# Reshaping a nanobody's interface with a MazZ domain protein

The starting design is a 122-residue nanobody (VHH) set against helices and loops of its target, a dATP/dGTP diphosphohydrolase MazZ domain-containing protein from Gammaproteobacteria.

Target sequence: MMREDTYPGLEADDFGGMTPIGNTIRDAWAFGLLPEGETCGGWTLRALQRVHEQVVAVWEDCEYDTARLPAEWRAAHERIHMAAIARALELGWKPEERELPPVPKPGGRD

Starting design: DVQLVESGGGSVQAGGSLRLSCAASGRTFGNVVIAWFRQAPGKEREFVVAIADGIGITSYADSVKGRFTISVDNAKDTVYLQMNSLKPEDTAVYYCAALKLLSRGGYYERYWGLGTQVTVSS

Co-folded model of the target and the binder:
């Protein structure tokens, strides 16, 4: 395969990572799967898929219920994502929708 | 279901002050980023300020830095925007928004107020 399938890093991603990959990286920070602050610049998409699989395993184990996360991980998750939202808004991200996305059912399949 | 109600808008002369309020009903502000946006006629809605209360993060648009201050009263589920040294270019409808984290990354509730008019005369 001749093409490079690499991620440009969170800072280069849309609005500081308001994307599926960016959300995966931040969950990985919260769960100790990546060091907090790792932007994954230059990582292959295949390597990021493996991180995503680890993140999904954590969510499946807690049935996608944040109350079931260890307290330290739950607190980090809240802090990390709230900070990401605040930064994205400053960068011009616009929360245009007024309705909630569907909440995953117990068992985590969405 | 959450409703956001802005109040405190009005008309002032340049250099004056106003304090906007954004009160939530139906839910508490836990795990929420609160933001103010504004929209002047014929212009796109623009970011003014965001606060992630409880984690110590506040971000202001450059155009309002030093003049506007956001604060939160969690006991009243109310956010305030103190606007000082107002300029005619601050004239807009001001909207409160709340983004509440629900679950894994990318899942959040988005709520908007109906807006309150601020008019600054030169």
């Amino acid at each position: 395969m001749m093409r490079e399938d690499t991620y440009p890093g969170l800072e280069a991603d849309d609005f500081g990572g308001m994307t599926p990959i960016g959300n995966t990286i931040r969950d990985a920070w919260a769960f100790g799967l990546l060091p907090e602050g790792e932007t994954c610049g230059g990582w292959t998409l295949r390597a990021l898929q493996r991180v995503h699989e680890q993140v999904v395993a954590v969510w499946e184990d807690c049935e996608y219920d944040t109350a079931r996360l260890p307290a330290e991980w739950r607190a980090a998750h809240e802090r990390i994502h709230m900070a990401a939202i605040a930064r994205a808004l400053e960068l011009g991200w616009k929360p245009e929708e007024r309705e909630l996305p569907p909440v995953p059912k117990p068992g985590g399949r969405d | 279901d959450v409703q956001l109600v802005e109040s405190g808008g009005g008309s002032v002369q340049a250099g004056g002050s106003l304090r906007l309020s954004c009160a939530a009903s139906g839910r508490t502000f836990g795990n929420v980023v609160i933001a103010w946006f504004r929209q002047a006629p014929g212009k796109e809605r623009e970011f003014v300020v965001a606060i992630a209360d409880g984690i110590g993060i506040t971000s202001y648009a450059d155009s309002v830095k030093g003049r506007f201050t956001i604060s939160v009263d969690n006991a009243k589920d109310t956010v305030y925007l103190q606007m000082n040294s107002l300029k005619p270019e601050d004239t807009a409808v001001y909207y409160c928004a709340a983004l509440k984290l629900l679950s894994r990354g990318g899942y959040y509730e988005r709520y908007w107020g109906l807006g309150t008019q601020v008019t600054v005369s030169s």

Every structure and every effect on binding described here comes from computation, not experiment. Residues are numbered sequentially along each chain, not by an antibody scheme.

The binder's first two loops, CDR1 and CDR2, rest on a target helix around Met82, while its framework meets target Leu89, Glu90, Lys94 and Pro95. The third loop, CDR3, stretches from target Trp93 past His81 and His77 to Trp59 and Tyr64. Each mutant is made from, and compared with, the best design so far, called the parent.

## Leu101Ile

Would the binder bind better or worse after Leu101Ile?

Result: Better, by prediction. In CDR3, leucine lies against target His77, Glu78 and His81, whereas isoleucine meets His81 and Met82. The two are equal in size, so branching nearer the backbone probably fits this helix face better. This mutant becomes the parent.

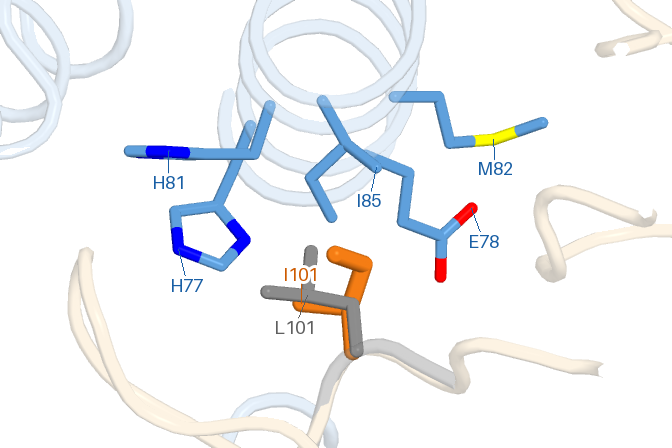
Leu101Ile, with the old side chain gray, the new one orange, and target residues, including His77, His81 and Met82, blue. Each close-up shows one of several predicted models, with close polar atoms joined by dashes; the discussion ignores those that don't recur across predictions.

## Leu99Phe/Arg110Leu

What does Leu99Phe/Arg110Leu do to affinity for the target?

Result: It raises predicted affinity. At the base of CDR3, Phe99 keeps leucine's contacts with target Trp93 and Pro95 and also reaches Ile85 and Leu89. Leu110 stays on target Pro95 but gives up arginine's contact with Glu96. Fuller coverage of this nonpolar patch may explain the gain, though neither replacement is tested alone. Both are carried forward.

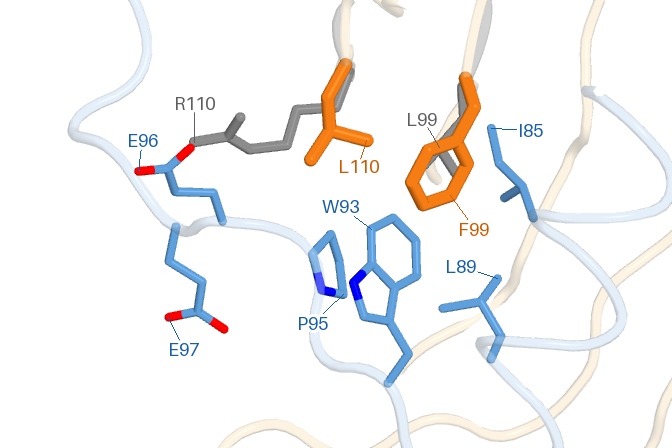
Leu99Phe/Arg110Leu with target Ile85, Leu89, Trp93 and Pro95.

## Leu102Val/Arg104His

Is the Leu102Val/Arg104His mutant a stronger binder?

Result: Yes, it is modelled as stronger. In CDR3, either residue at 102 only grazes target Thr66, and His104 rests on target Trp59 and Tyr64 as arginine does. The backbone of binder Gly106 gains a hydrogen bond to target His77, so the pair may help the loop settle. Both replacements join the parent.

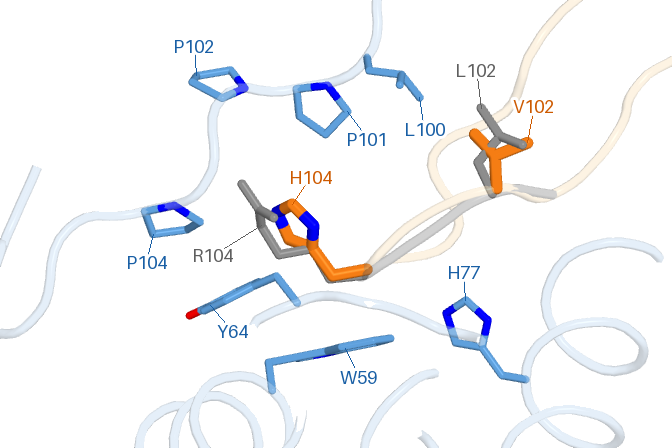
Leu102Val/Arg104His with target Trp59, Tyr64 and His77.

## Tyr108Phe

Is binding increased, decreased or unchanged by Tyr108Phe?

Result: Essentially unchanged, as computed. Both rings at this CDR3 position lie against target Ile85 and Trp93, and phenylalanine also touches Arg98. The tyrosine hydroxyl appears dispensable, but the parent keeps Tyr108.

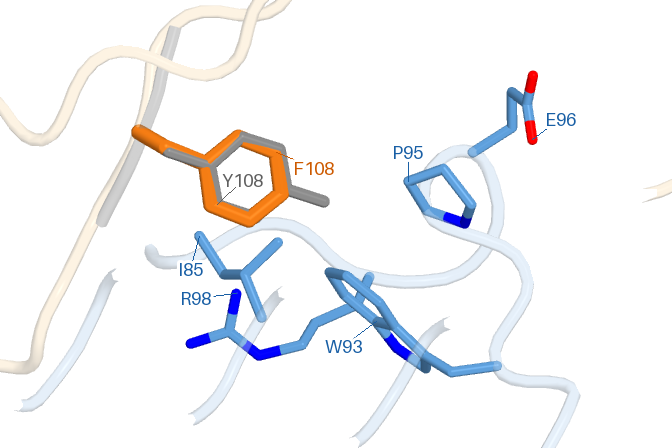
Tyr108Phe with target Ile85, Trp93 and Arg98.

## Ile55Val/Gly105Val

Should Ile55Val/Gly105Val be considered a downgrade from the parent?

Result: Yes, a predicted downgrade. In CDR2, the shorter Val55 keeps target Arg79 and Met82 but loses Ala83. In CDR3, Val105 retains the backbone hydrogen bond to target Asp27 and adds one to Asn23, while binder Gly106 loses its bond to target His77. Either loss could be responsible, and neither replacement is kept.

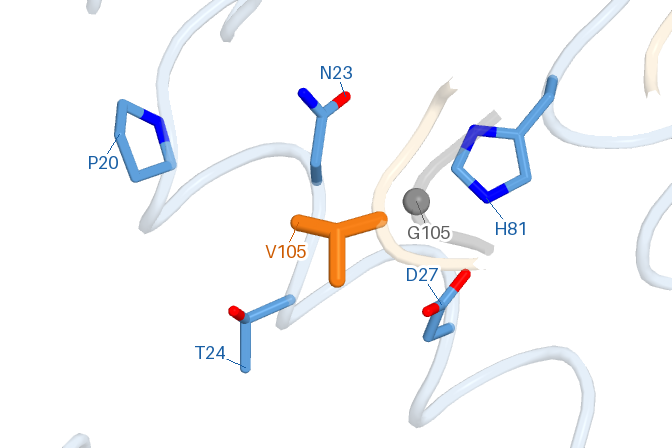
Gly105Val with target Asn23 and Asp27.

## Gly106Ile/Tyr107Phe

Would binding be better or worse after Gly106Ile/Tyr107Phe?

Result: Worse, according to the prediction. Ile106 trades glycine's hydrogen bond to target His77 for contact with target Leu100 and Pro101. Its CDR3 neighbour at 107 goes from brushing target Arg98 to lying against Met18, Asn23, His81 and Ile85. The binder shifts on the target, and the new packing apparently fails to compensate.

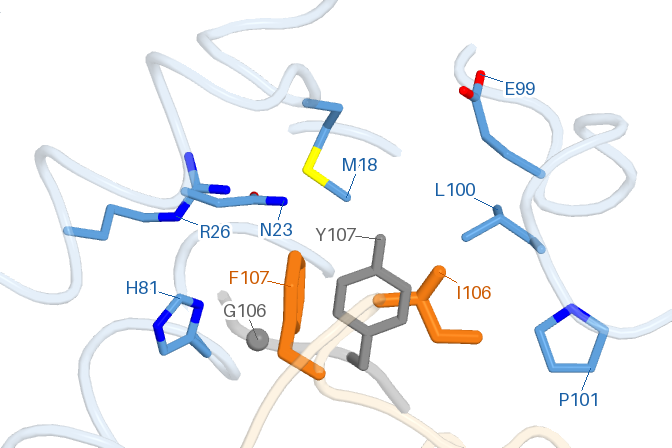
Gly106Ile/Tyr107Phe with target Met18, His81 and Leu100, the old binder laid onto the new pose.

## Gly105Asn/Tyr108Arg

What happens to affinity with Gly105Asn/Tyr108Arg?

Result: It is expected to fall. The backbone hydrogen bond from binder position 105 moves from target Asp27 to Asn23. Arg108 still reaches target Ile85 and Trp93, but offers these nonpolar side chains a flexible, charged group in place of a ring. Either change could carry the cost.

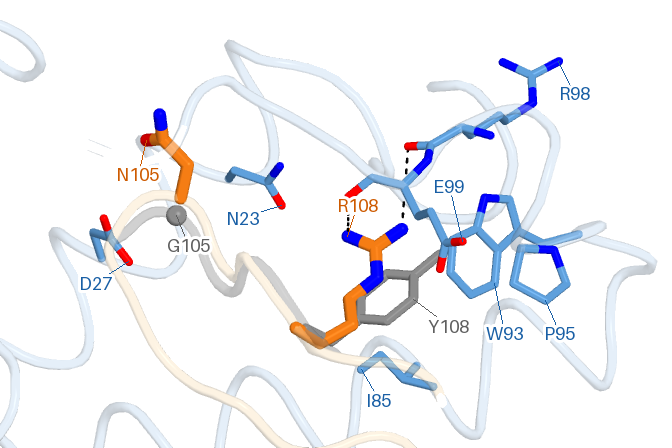
Gly105Asn/Tyr108Arg with target Asn23, Asp27, Ile85 and Trp93.

## Tyr108Leu

Does Tyr108Leu make a stronger binder?

Result: No, a far weaker one by prediction. Leucine scarcely reaches target Ile85 and Trp93, where tyrosine rests, and binder Ser103 and Gly106 both lose their hydrogen bonds to target His77. Since phenylalanine is tolerated, an aromatic ring here probably both covers the patch and supports the loop.

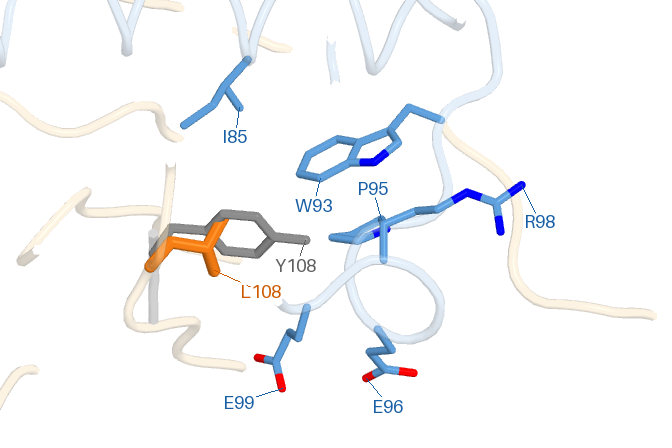
Tyr108Leu with target Ile85 and Trp93.

## Ser103Pro

Does Ser103Pro leave binding increased, decreased or unchanged?

Result: Decreased, in the model. Proline gains contact with target Trp59, Tyr64 and Thr66, but the backbone hydrogen bonds from CDR3 positions 103 and 106 to target His77 disappear. Proline has no backbone NH and restricts the chain's shape, either of which could undo that arrangement.

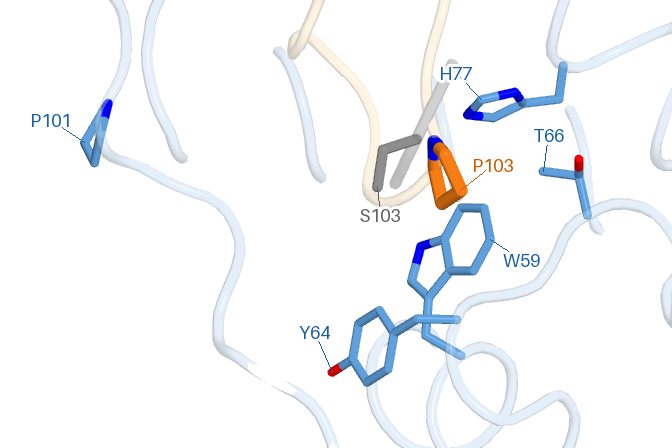
Ser103Pro with target Trp59, Tyr64, Thr66 and His77.

## Phe99Leu/Ser103Asp

Is Phe99Leu/Ser103Asp a step down from the parent?

Result: Yes, a computed step down. Leu99 holds target Trp93 and Pro95 but lets go of Ile85 and Leu89. Asp103 preserves the backbone hydrogen bond to target His77. Thinner packing is the visible explanation, although the added charge may contribute.

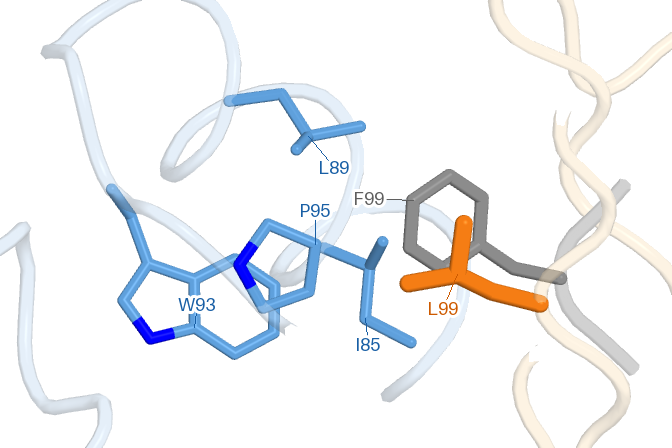
Phe99Leu with target Ile85, Leu89, Trp93 and Pro95.

## Val32Tyr/Gly105Asn

Would the nanobody bind better or worse with Val32Tyr/Gly105Asn?

Result: Worse, as modelled. CDR1 position 32 only skims target Met82 with either side chain. Asn105 again bonds to target Asn23 instead of Asp27, and binder Ser103 and Gly106 lose their bonds to target His77. This suggests a disturbed CDR3, without ruling out an effect of Tyr32.

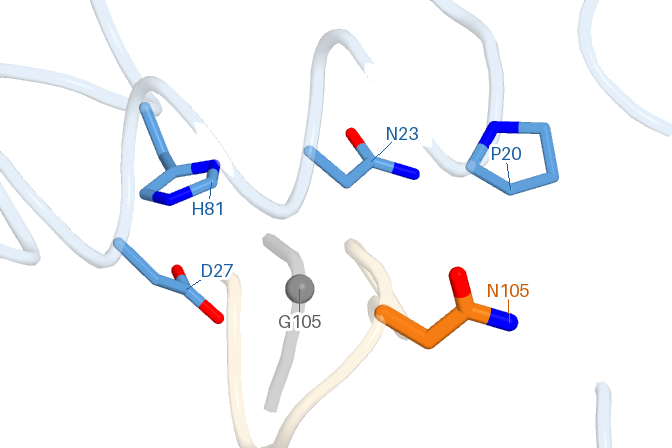
Gly105Asn with target Asn23 and Asp27.

## Ile101Phe

What does Ile101Phe do to affinity?

Result: It reduces predicted affinity. Isoleucine in the current parent touches target His81, while phenylalanine adds Met82, Ile85 and a backbone hydrogen bond to Thr66. However, binder Ser103 loses its bond to target His77. The bulky ring may displace the loop enough to outweigh its extra contacts.

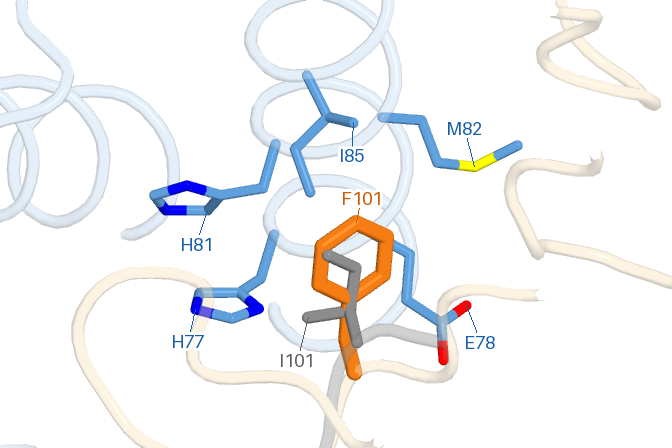
Ile101Phe with target His77, His81, Met82 and Ile85.

## Ser59Asn/Ser103Ile

Is the Ser59Asn/Ser103Ile mutant a stronger binder?

Result: No, it is predicted to be much weaker. In CDR2, Asn59 stays against target Glu90 and adds a hydrogen bond to the backbone of Ala86. Binder position 103 exchanges its bond to target His77 for contact with target Val103. That exchange is a plausible cause, but the contacts do not explain so large a drop.

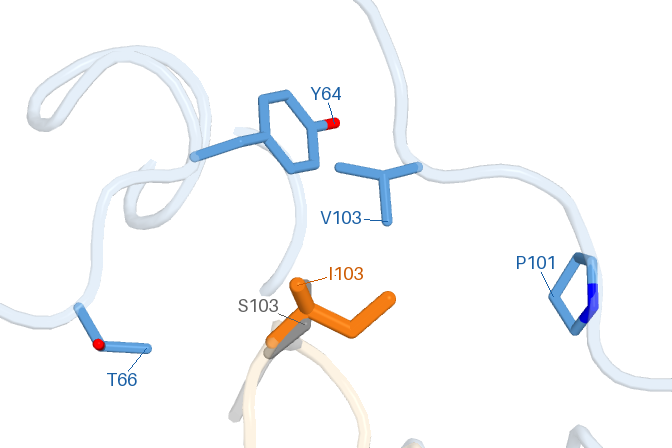
Ser103Ile with target Tyr64, Thr66 and Val103.

## Ile101Val/Leu110Phe

Is binding increased, decreased or unchanged after Ile101Val/Leu110Phe?

Result: Decreased, by computation. Binder position 101 still meets target His81, and 110 still meets target Pro95. One side chain shrinks and the other grows, but the unchanged partners leave the loss unexplained.

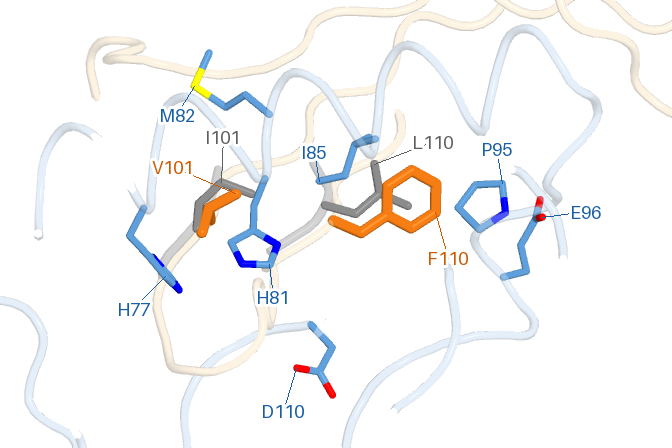
Ile101Val/Leu110Phe with target His81 and Pro95.

## Asn31Ser/Gly106Ser

Should Asn31Ser/Gly106Ser count as a downgrade?

Result: Yes, weaker binding is expected. CDR1 position 31 remains on the fringe of target Glu78 and Met82. Ser106 loses glycine's bond to target His77 and finds no stable partner. The binder shifts, parting His104 from target Trp59 and breaking the bond from Gly105 to target Asp27. The loop may need glycine's backbone freedom.

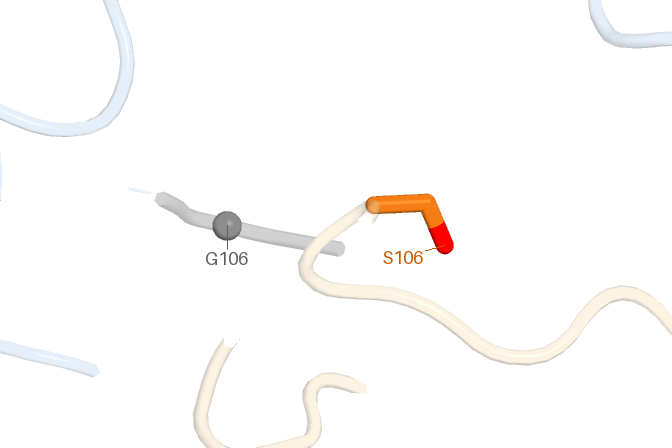
Gly106Ser, with the old binder laid onto the new pose and no target residue near enough to draw.

## Phe99His

Would the binder fare better or worse after Phe99His?

Result: Worse, in predicted binding. Histidine keeps target Ile85 but loses Leu89, Trp93 and Pro95. Because this replacement comes alone, it suggests that a smaller, polar ring cannot stand in for phenylalanine on this nonpolar surface.

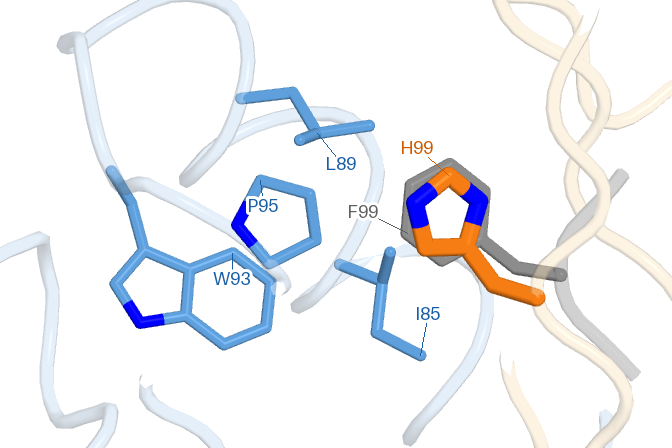
Phe99His with target Ile85, Leu89, Trp93 and Pro95.

## Ile101Leu/Gly106Ala

How does Ile101Leu/Gly106Ala affect affinity?

Result: It lowers computed affinity. Leu101 touches target Glu78 and Met82 as well as His81. Ala106 bonds to target Asn23 and His81 instead of His77, the binder shifts, and its Tyr108 leaves target Ile85. Both replacements may cost something, since one reverses an earlier gain and the other adds a side chain where the loop rearranges.

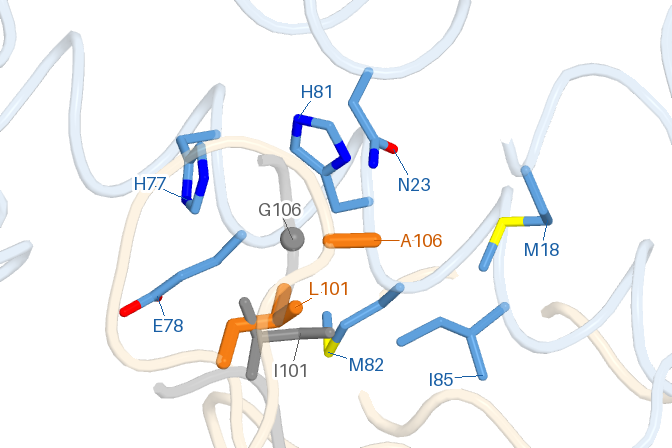
Ile101Leu/Gly106Ala with target Asn23, His77 and His81.

## Gly106Leu

Is the Gly106Leu mutant a stronger binder?

Result: No, it is modelled as far weaker. Leucine lies against target Thr19 and Asn23 and makes a backbone hydrogen bond to Arg98, abandoning His77. This lone replacement gives the clearest sign that a side chain at 106 is incompatible with the loop's favored placement.

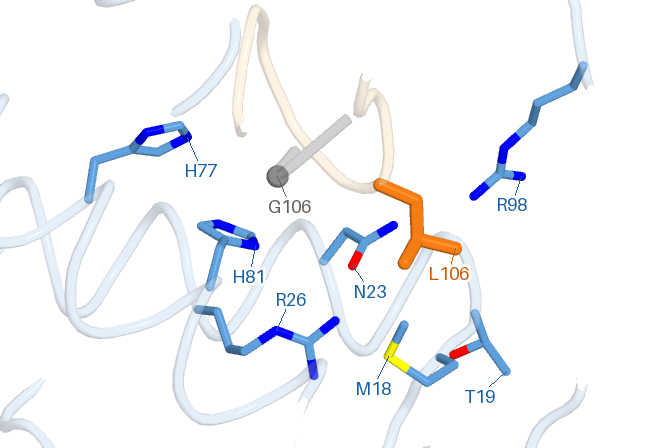
Gly106Leu with target Thr19, Asn23, His77 and Arg98.

## Phe99Leu/Gly106Asn

Does Phe99Leu/Gly106Asn increase binding, decrease it or leave it unchanged?

Result: It decreases predicted binding. Leu99 loses target Leu89, and Asn106 gives up the bond to target His77 while hardly reaching Asn23 and Glu96. Both losses echo earlier mutants, though their shares cannot be separated.

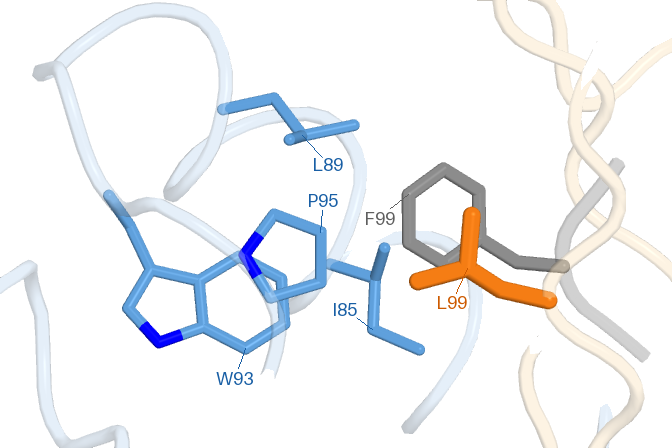
Phe99Leu with target Ile85, Leu89, Trp93 and Pro95.

## What this target wants from a binder

The best design is Leu99Phe/Leu101Ile/Leu102Val/Arg104His/Arg110Leu. It is predicted to bind far better than the starting design, and its interface is modelled with confidence.

Final design: DVQLVESGGGSVQAGGSLRLSCAASGRTFGNVVIAWFRQAPGKEREFVVAIADGIGITSYADSVKGRFTISVDNAKDTVYLQMNSLKPEDTAVYYCAAFKIVSHGGYYELYWGLGTQVTVSS

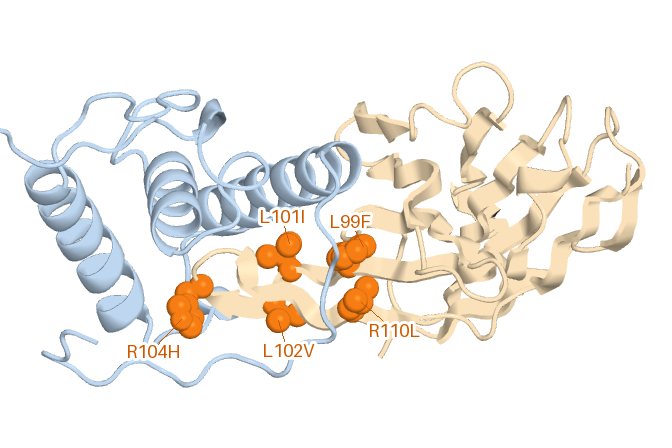
The whole final complex, with the target pale blue, the binder pale orange and the side chains that differ from the start as orange spheres.

The predictions favor aromatic cover for the target's nonpolar patch of Ile85, Leu89, Trp93 and Pro95: phenylalanine at binder position 99 and tyrosine or phenylalanine at 108, with Leu110 alongside. Isoleucine is the best residue tried at 101, against target His81. Binder His104, which arrives together with Val102, sits on target Trp59 and Tyr64. Outside CDR3, binder Val33, Ile55 and Ile57 line the target helix, framework Phe37 and Phe47 meet target Leu89, and binder Glu44 forms a salt bridge with target Lys94, though these positions are largely untested.

The predictions also favor keeping the small residues Ser103, Gly105 and Gly106, so that the CDR3 backbone can hydrogen-bond to target His77 and Asp27. Every mutant that alters one of them fares worse, although 105 is never changed alone. The choices to avoid are a side chain at 106, proline at 103, phenylalanine at 101, histidine at 99 and leucine at 108. In these models, new contacts elsewhere do not make up for losing a backbone hydrogen bond to target His77.